The target is the CsbD-like domain-containing protein from Rhodoferax sp. TH121.

Target sequence: MKDAARYWALVESNWKQLAGQAKAQWGKFTDEELTAIAGRREQFMGKLQEHYALSTLEVERQMAQWARKASEPWFKKPPEKDTPS

Starting nanobody, numbered sequentially along the chain: QVQLQESGGGLVQAGGSLRLSCAASGSISDFDYVGWYRQAPGKQRELVAHSFRGLSTIYADSVKGRFTISRDNAKNTVYLQMNSLKPEDTAVYYCNADRMDDDYDVYDYWGQGTQVTVSS

Co-folded model of the target and the binder:
Amino acid sequence: MKDAARYWALVESNWKQLAGQAKAQWGKFTDEELTAIAGRREQFMGKLQEHYALSTLEVERQMAQWARKASEPWFKKPPEKDTPS
Amino acid sequence: QVQLQESGGGLVQAGGSLRLSCAASGSISDFDYVGWYRQAPGKQRELVAHSFRGLSTIYADSVKGRFTISRDNAKNTVYLQMNSLKPEDTAVYYCNADRMDDDYDVYDYWGQGTQVTVSS
Repeated sequence: MKDAARYWALVESNWKQLAGQAKAQWGKFTDEELTAIAGRREQFMGKLQEHYALSTLEVERQMAQWARKASEPWFKKPPEKDTPS
Repeated sequence: QVQLQESGGGLVQAGGSLRLSCAASGSISDFDYVGWYRQAPGKQRELVAHSFRGLSTIYADSVKGRFTISRDNAKNTVYLQMNSLKPEDTAVYYCNADRMDDDYDVYDYWGQGTQVTVSS
């Protein structure tokens, strides 16, 4: 089961480490905005929509994908097994 | 089902350059992220570079200014240009692409890896 809200909880808990990655991915944020957002999902979503004029559905999709990717252990991601088919 | 195939790895002397290629069997413009990871012996796999939908690019600090990721959408190929190579760049390099569909299902694809060895 995929759970975007669960991934965002991890983003919020680790915001000091992840805010820079968010800035690199979505370059229109200022450092002051990211500090004020403090990892809160609704505030981040509102600023994304404001900066990029994205629909609510697309913003939610991008946030979910980013939160999932950021919550994976970057240095522990296992390689795909050789799969006979 | 998308397949990714890396090429261009090999043995190179420190200070040298290599260009890695990753050919995709489908359109790379459909992915959210395409990029490169590496794993050195005894270390965890780490991000080298990724591109978010062609809009932004993130590099690991250890490779900034030396490595460049690029895309050729017409050839469905992702490149990693590696300049000023150092022995600590020695690793297996993996191409990666992923996307999330409208149902929030994730498709995550990896290549088999290509060895890069940088000798002193």

All structures and outcomes here are computed predictions for the binding interface, not measurements.

## Mutant 1: S56Y/R99H

In the binder's CDR2, S56 rests on target Q25 and hydrogen-bonds to its backbone, while R99 in CDR3 only grazes target Q65. Variant S56Y/R99H gives a predicted loss of affinity against the starting design. No reliable pose emerges. A tyrosine may be too bulky so close to the target's backbone, but either change could be responsible.

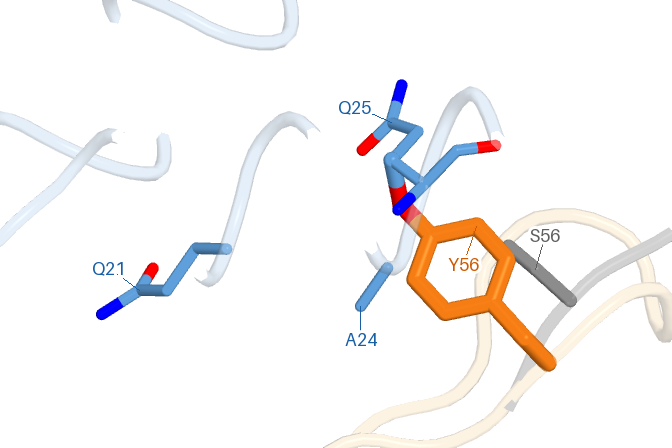
S56Y near target Q21, A24 and Q25, with the old side chain gray, the new one orange and target residues blue. The close-ups each come from a single predicted structure, whose polar contacts are dashed; the text goes by what most predictions agree on, which may be fewer bonds.

## Mutant 2: D32E/Y33F

In CDR1, D32 forms a salt bridge with target R61 and a hydrogen bond to Q65. Y33 hydrogen-bonds to target Q25 and lies against Q25, Q65 and K69. Computed affinity for D32E/Y33F is sharply down, and the pose is uncertain. Lengthening the acid while removing the hydroxyl may disturb both polar anchors at once.

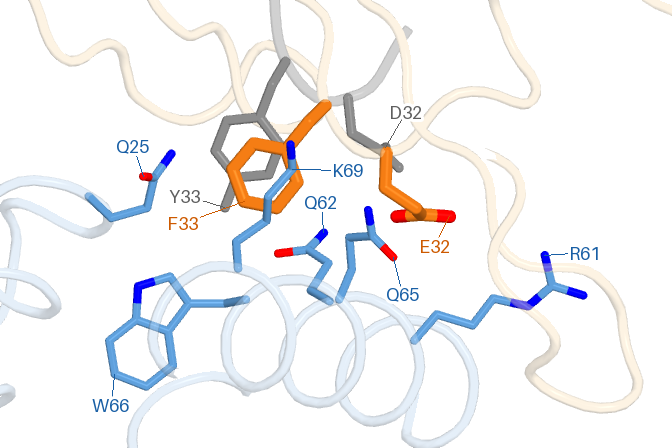
D32E/Y33F among target Q25, R61, Q65 and K69.

## Mutant 3: Y104K/D105G

In CDR3, Y104 packs against target R61 and A64, and D105 has no lasting contact. The Y104K/D105G mutant's predicted affinity sinks far below that of the starting design. The complex cannot be modelled with confidence. Lysine would put a positive charge beside target R61, and glycine may loosen the loop.

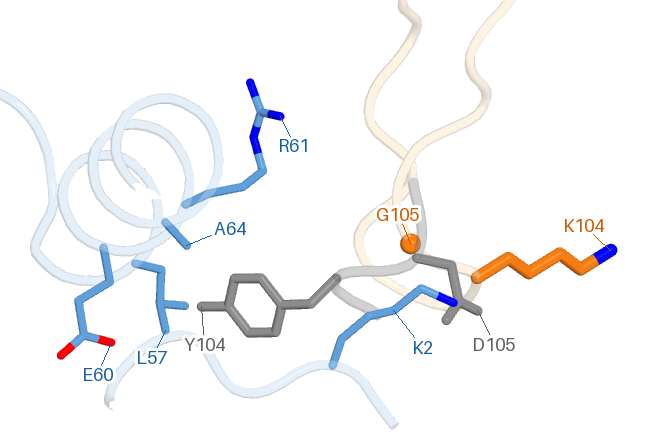
Y104K/D105G laid onto the earlier pose, near target E60, R61 and A64.

## Mutant 4: Y33W/I58E

Y33 sits against target Q25, Q65 and K69, and I58 in CDR2 covers target A24. Bearing Y33W/I58E, the binder is expected to bind much less strongly. There is no dependable pose to inspect. Glutamate seems a poor partner for alanine's methyl group, though its effect cannot be separated from the tryptophan's.

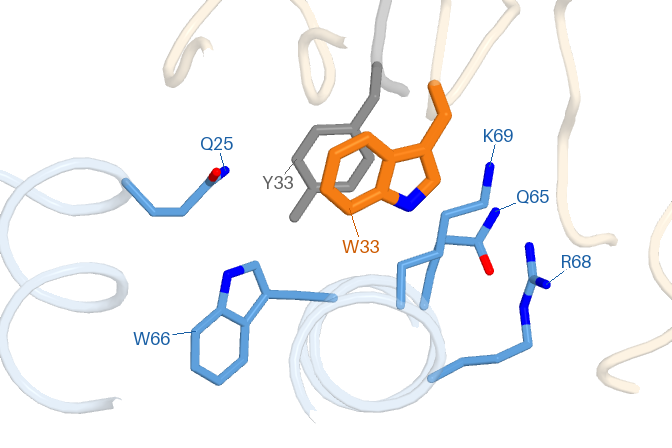
Y33W beside target Q25, Q65, W66 and K69.

## Mutant 5: D102Y/V106A

In CDR3, D102 only brushes target R61, and V106 leans on target R68. The D102Y/V106A pair boosts predicted affinity. Y102 packs against target L57 and R61 and hydrogen-bonds to E58, while A106 still touches R68. Binder F52 also reaches target W26, though binder H50 leaves target K69. The tyrosine plausibly helps by covering nonpolar surface and replacing an acid near E58 with a hydrogen-bond donor. Both changes are carried forward.

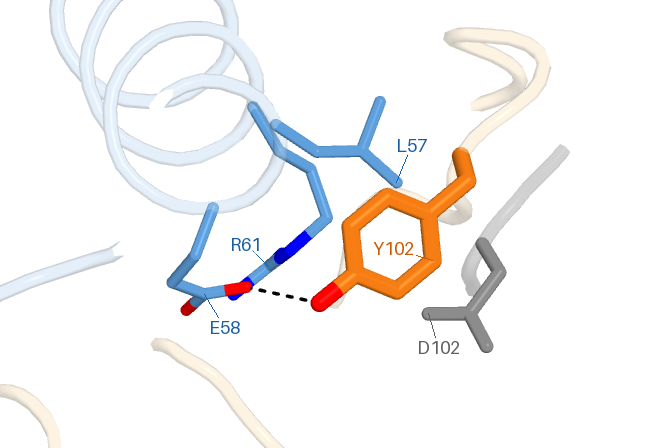
D102Y with target L57, E58 and R61.

## Mutant 6: Y104W/A106K

Y104 now touches target A4 and A64, and A106 meets target R68. Variant Y104W/A106K shows a large predicted loss against the best design so far. Its placement on the target is unresolved. Lysine may be repelled by R68, and tryptophan may not fit the tyrosine's space.

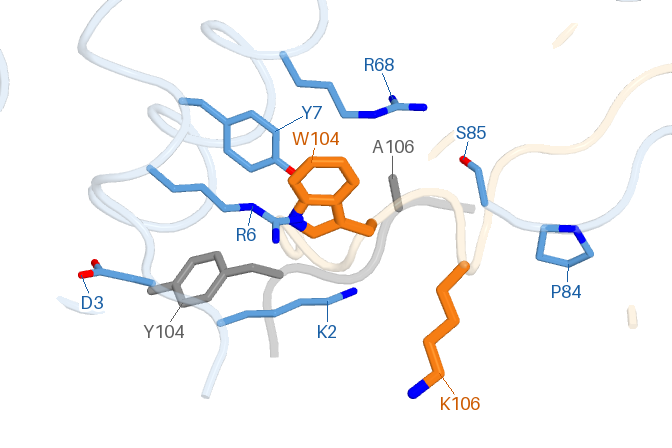
Y104W/A106K laid onto the earlier pose, near target K2, R6, Y7 and R68.

## Mutant 7: D32N/Y33F

D32 pairs with target R61 and Q65, and Y33 donates or accepts a hydrogen bond at target Q25. For D32N/Y33F, modelled affinity is down. N32 hardly reaches its former partners, and F33 retains only target K69. Binder N96 gains a hydrogen bond to K69 and binder D108 touches target R68, but these apparently cannot make up for the missing salt bridge and Q25 bond.

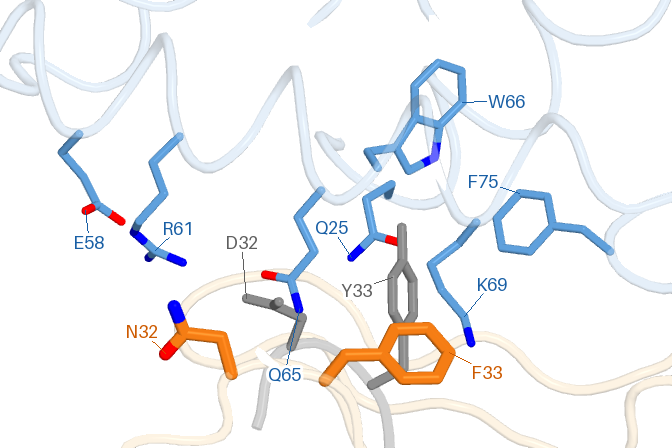
D32N/Y33F among target Q25, R61, Q65 and K69.

## Mutant 8: F52W/D103N

F52 in CDR2 lies against target Q25, W26 and Q62, while D103 in CDR3 skims target K2. The F52W/D103N mutant's predicted affinity rises above that of the best design so far. W52 keeps the same three partners, and N103 skims target M1. The pose shifts, and binder N96 hydrogen-bonds to target K69. The larger ring may fill its site more completely, although neither change is tested alone. Both are kept.

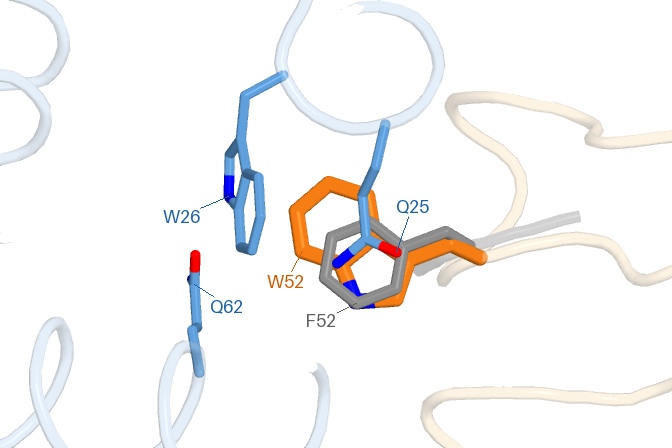
F52W against target Q25, W26 and Q62.

## Mutant 9: Y33W/D105N

Y33 contacts target Q25, Q65 and K69, while D105 has no regular partner. With Y33W/D105N, the binder is predicted to bind far less strongly. W33 moves onto target W66, K69 and F75, and N105 stays out of contact. The shifted pose adds packing on target W74 but breaks hydrogen bonds from binder S56 to target Q25 and from binder Y37 and N96 to target K69. Those losses may outweigh the new aromatic contacts.

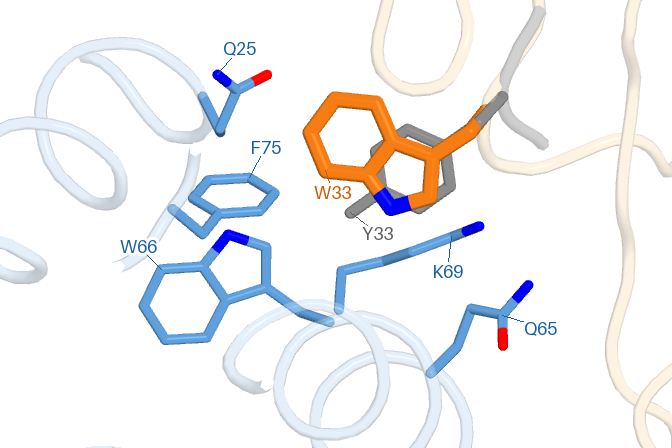
Y33W with target Q25, W66, K69 and F75.

## Mutant 10: Y33W/Y104L

Y33 hydrogen-bonds to target Q25, and Y104 now packs on target E60 and R61, with a hydrogen bond to E60. The Y33W/Y104L pair severely compromises predicted affinity. W33 lies against target Q65, K69 and F75, while L104 touches R61 and A64 but cannot bond to E60. As the pose moves, binder S56 lets go of target Q25 and binder Y37 loses its bond to K69. Again, lost polar anchors are a likely cause.

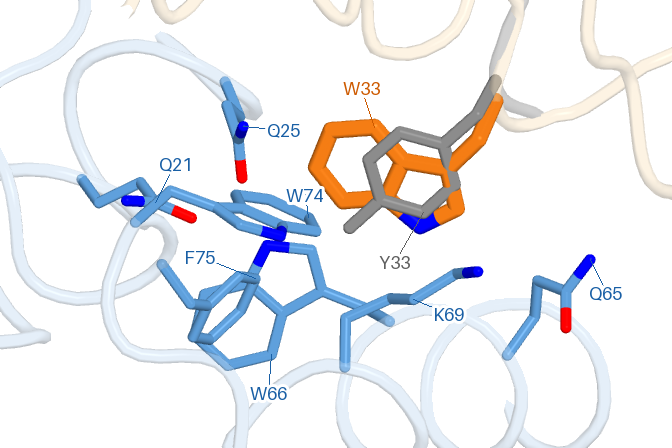
Y33W, with the old binder laid onto the new pose, near target Q25, Q65, K69 and F75.

## Mutant 11: D101I/Y102W

D101 in CDR3 has only glancing contact with target R61. Y102 packs on target L57, E58 and R61 and hydrogen-bonds to E58. Variant D101I/Y102W brings a steep predicted loss of affinity and yields no trustworthy pose. Tryptophan may be unable to reproduce the tyrosine's bond, or the loop may depend on D101 for its shape.

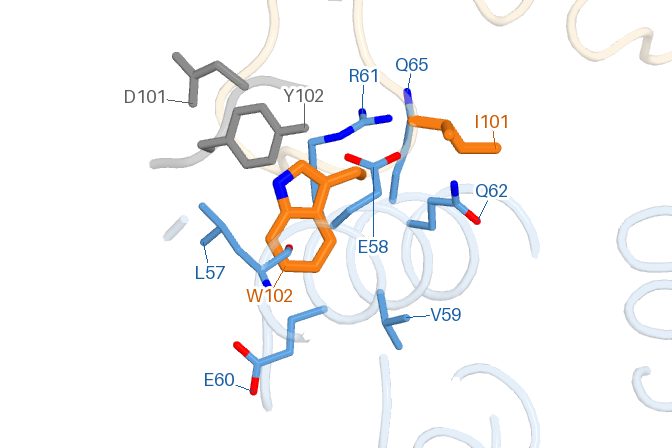
D101I/Y102W laid onto the earlier pose, near target L57, E58 and R61.

## Mutant 12: W52F/Y102D

W52 contacts target Q25, W26 and Q62, and Y102 covers target L57, E58 and R61. Both return to their starting residues in W52F/Y102D, and computed affinity goes down. F52 loses W26, D102 scarcely meets R61, and binder Y37 and N96 lose their bonds to target K69. This suggests that at least one of the two larger aromatics matters.

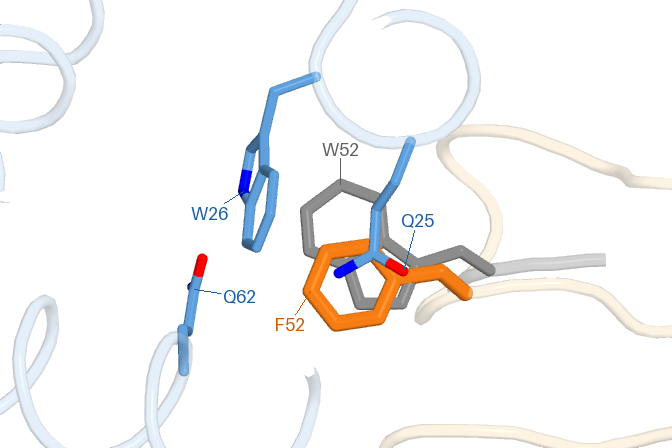
W52F beside target Q25, W26 and Q62.

## Mutant 13: Y33S/W52K

Y33 and W52 both touch target Q25, and between them also cover W26, Q62, Q65 and K69. The Y33S/W52K mutant's predicted affinity falls far below that of the best design so far. No convincing pose is found. Removing both rings probably strips away too much packing for a small serine and a flexible, charged lysine to replace.

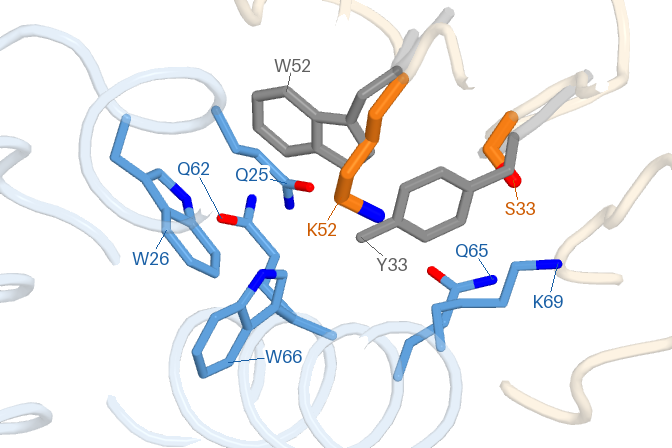
Y33S/W52K laid onto the earlier pose, near target Q25, W26, Q65 and K69.

## Mutant 14: Y33W/S56P

Y33 and S56 each hydrogen-bond to target Q25, the serine to its backbone. Bearing Y33W/S56P, the binder is predicted to bind more strongly. The pose shifts, with W33 on target W66, K69 and F75. P56 packs on Q25 and bonds to it through its own backbone, and binder H50 adds another bond to Q25. Framework residues Y37 and R45 settle on target W74, although Y37 gives up its bond to K69. Binder R53 is no longer close to the like-charged target R61.

W33 has the same partners in mutant 9, so its packing alone cannot explain the gain. Proline may stiffen CDR2 and preserve the hold on Q25 when the pose moves. Both changes are carried forward.

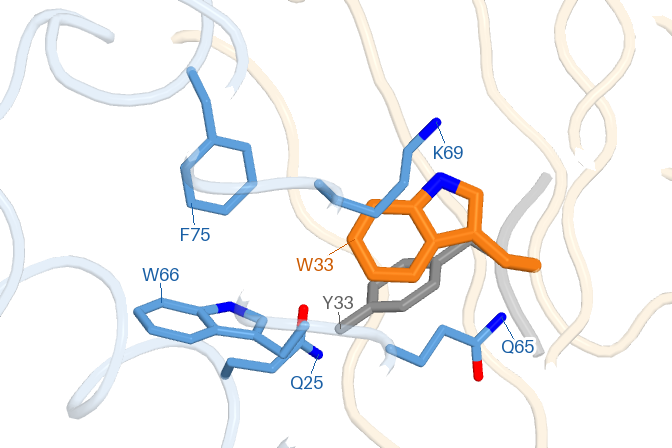
Y33W among target Q25, Q65, W66, K69 and F75.

## Mutant 15: D101L/Y102A

D101 grazes target R61, while Y102 rests on target L57 and R61 and bonds to E58. The D101L/Y102A pair greatly weakens predicted affinity. Both new residues make only marginal contact with R61. Binder Y104 also leaves R61, and binder W110 leaves target W74. Alanine's inability to supply the tyrosine's packing or hydrogen bond is a likely reason, though the leucine may contribute.

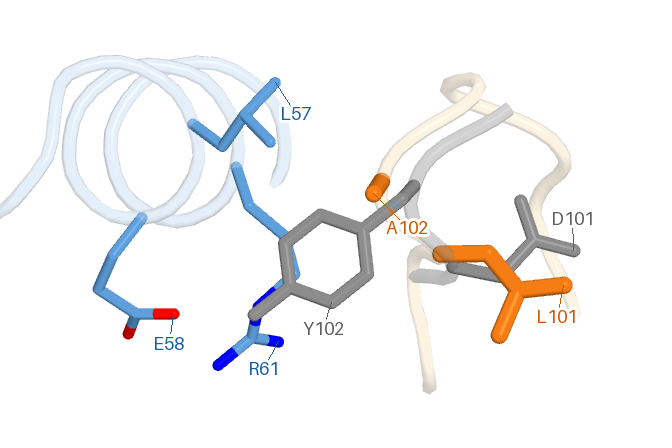
D101L/Y102A near target L57, E58 and R61.

## Mutant 16: N96G/D98S

In CDR3, N96 hydrogen-bonds to target K69, and D98 bonds to target Q65 and forms salt bridges with R68 and K69. Variant N96G/D98S gives a large predicted loss of affinity. G96 makes no stable contact, and S98 hydrogen-bonds to Q65 and R68 but carries no charge. The pose shifts, and binder W33 loses target W66 and F75. Binder Y37 regains its bond to K69, but neutral bonds seem insufficient at this basic patch.

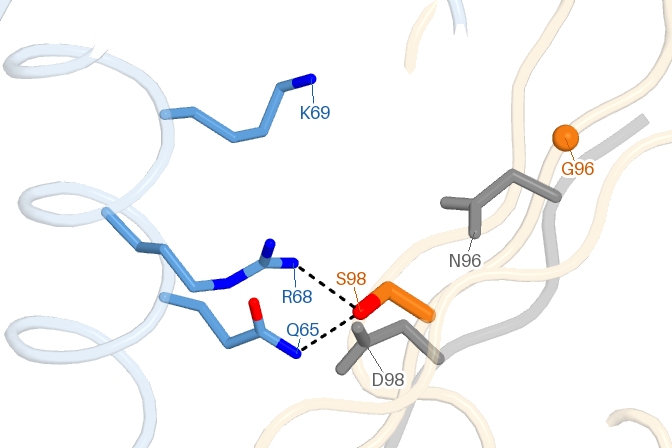
N96G/D98S with target Q65, R68 and K69.

## What the target wants

The best design overall is mutant 14, which carries Y33W/F52W/S56P/D102Y/D103N/V106A. It has a confidently modelled interface and is predicted to bind far more strongly than the starting nanobody.

Final sequence: QVQLQESGGGLVQAGGSLRLSCAASGSISDFDWVGWYRQAPGKQRELVAHSWRGLPTIYADSVKGRFTISRDNAKNTVYLQMNSLKPEDTAVYYCNADRMDYNYDAYDYWGQGTQVTVSS

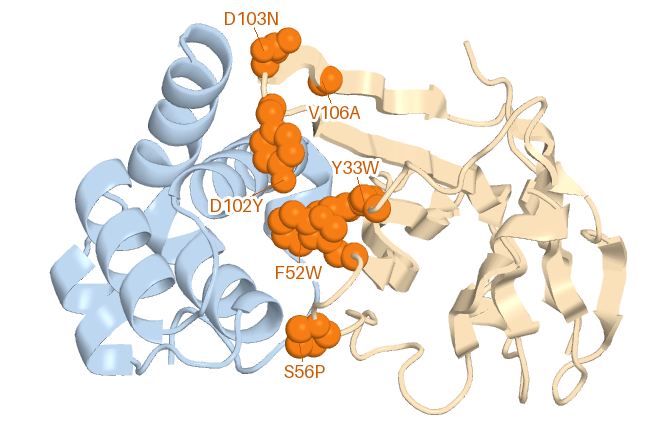
The final complex, with the target pale blue, the binder pale orange and side chains that differ from the start as orange spheres.

Because the changes come in pairs, single-position preferences are inferences. The predictions favor acids facing the target's basic helix: binder D32 at target R61, and binder D98 and D108 at target R68 and K69, supported by binder N96. They also favor large aromatics, with binder W52 over target Q25, W26 and Q62, and binder W33 over target W66, K69 and F75. W33 improves the design only alongside P56, with target Q25 still held by CDR2.

In CDR3, the predictions favor tyrosines at 102 and 104, which combine packing around target R61 with hydrogen bonds to target E58 and E60. A small alanine suffices at binder 106, and the binder's framework covers target W74.

The mutants predicted to fare worse suggest avoiding lysine near the target's arginines, neutral replacements for the salt-bridging aspartates, a charge against target A24, and replacing either of these tyrosines, even with tryptophan. Extra bulk is not favored when it costs the hydrogen bonds to target Q25 and K69.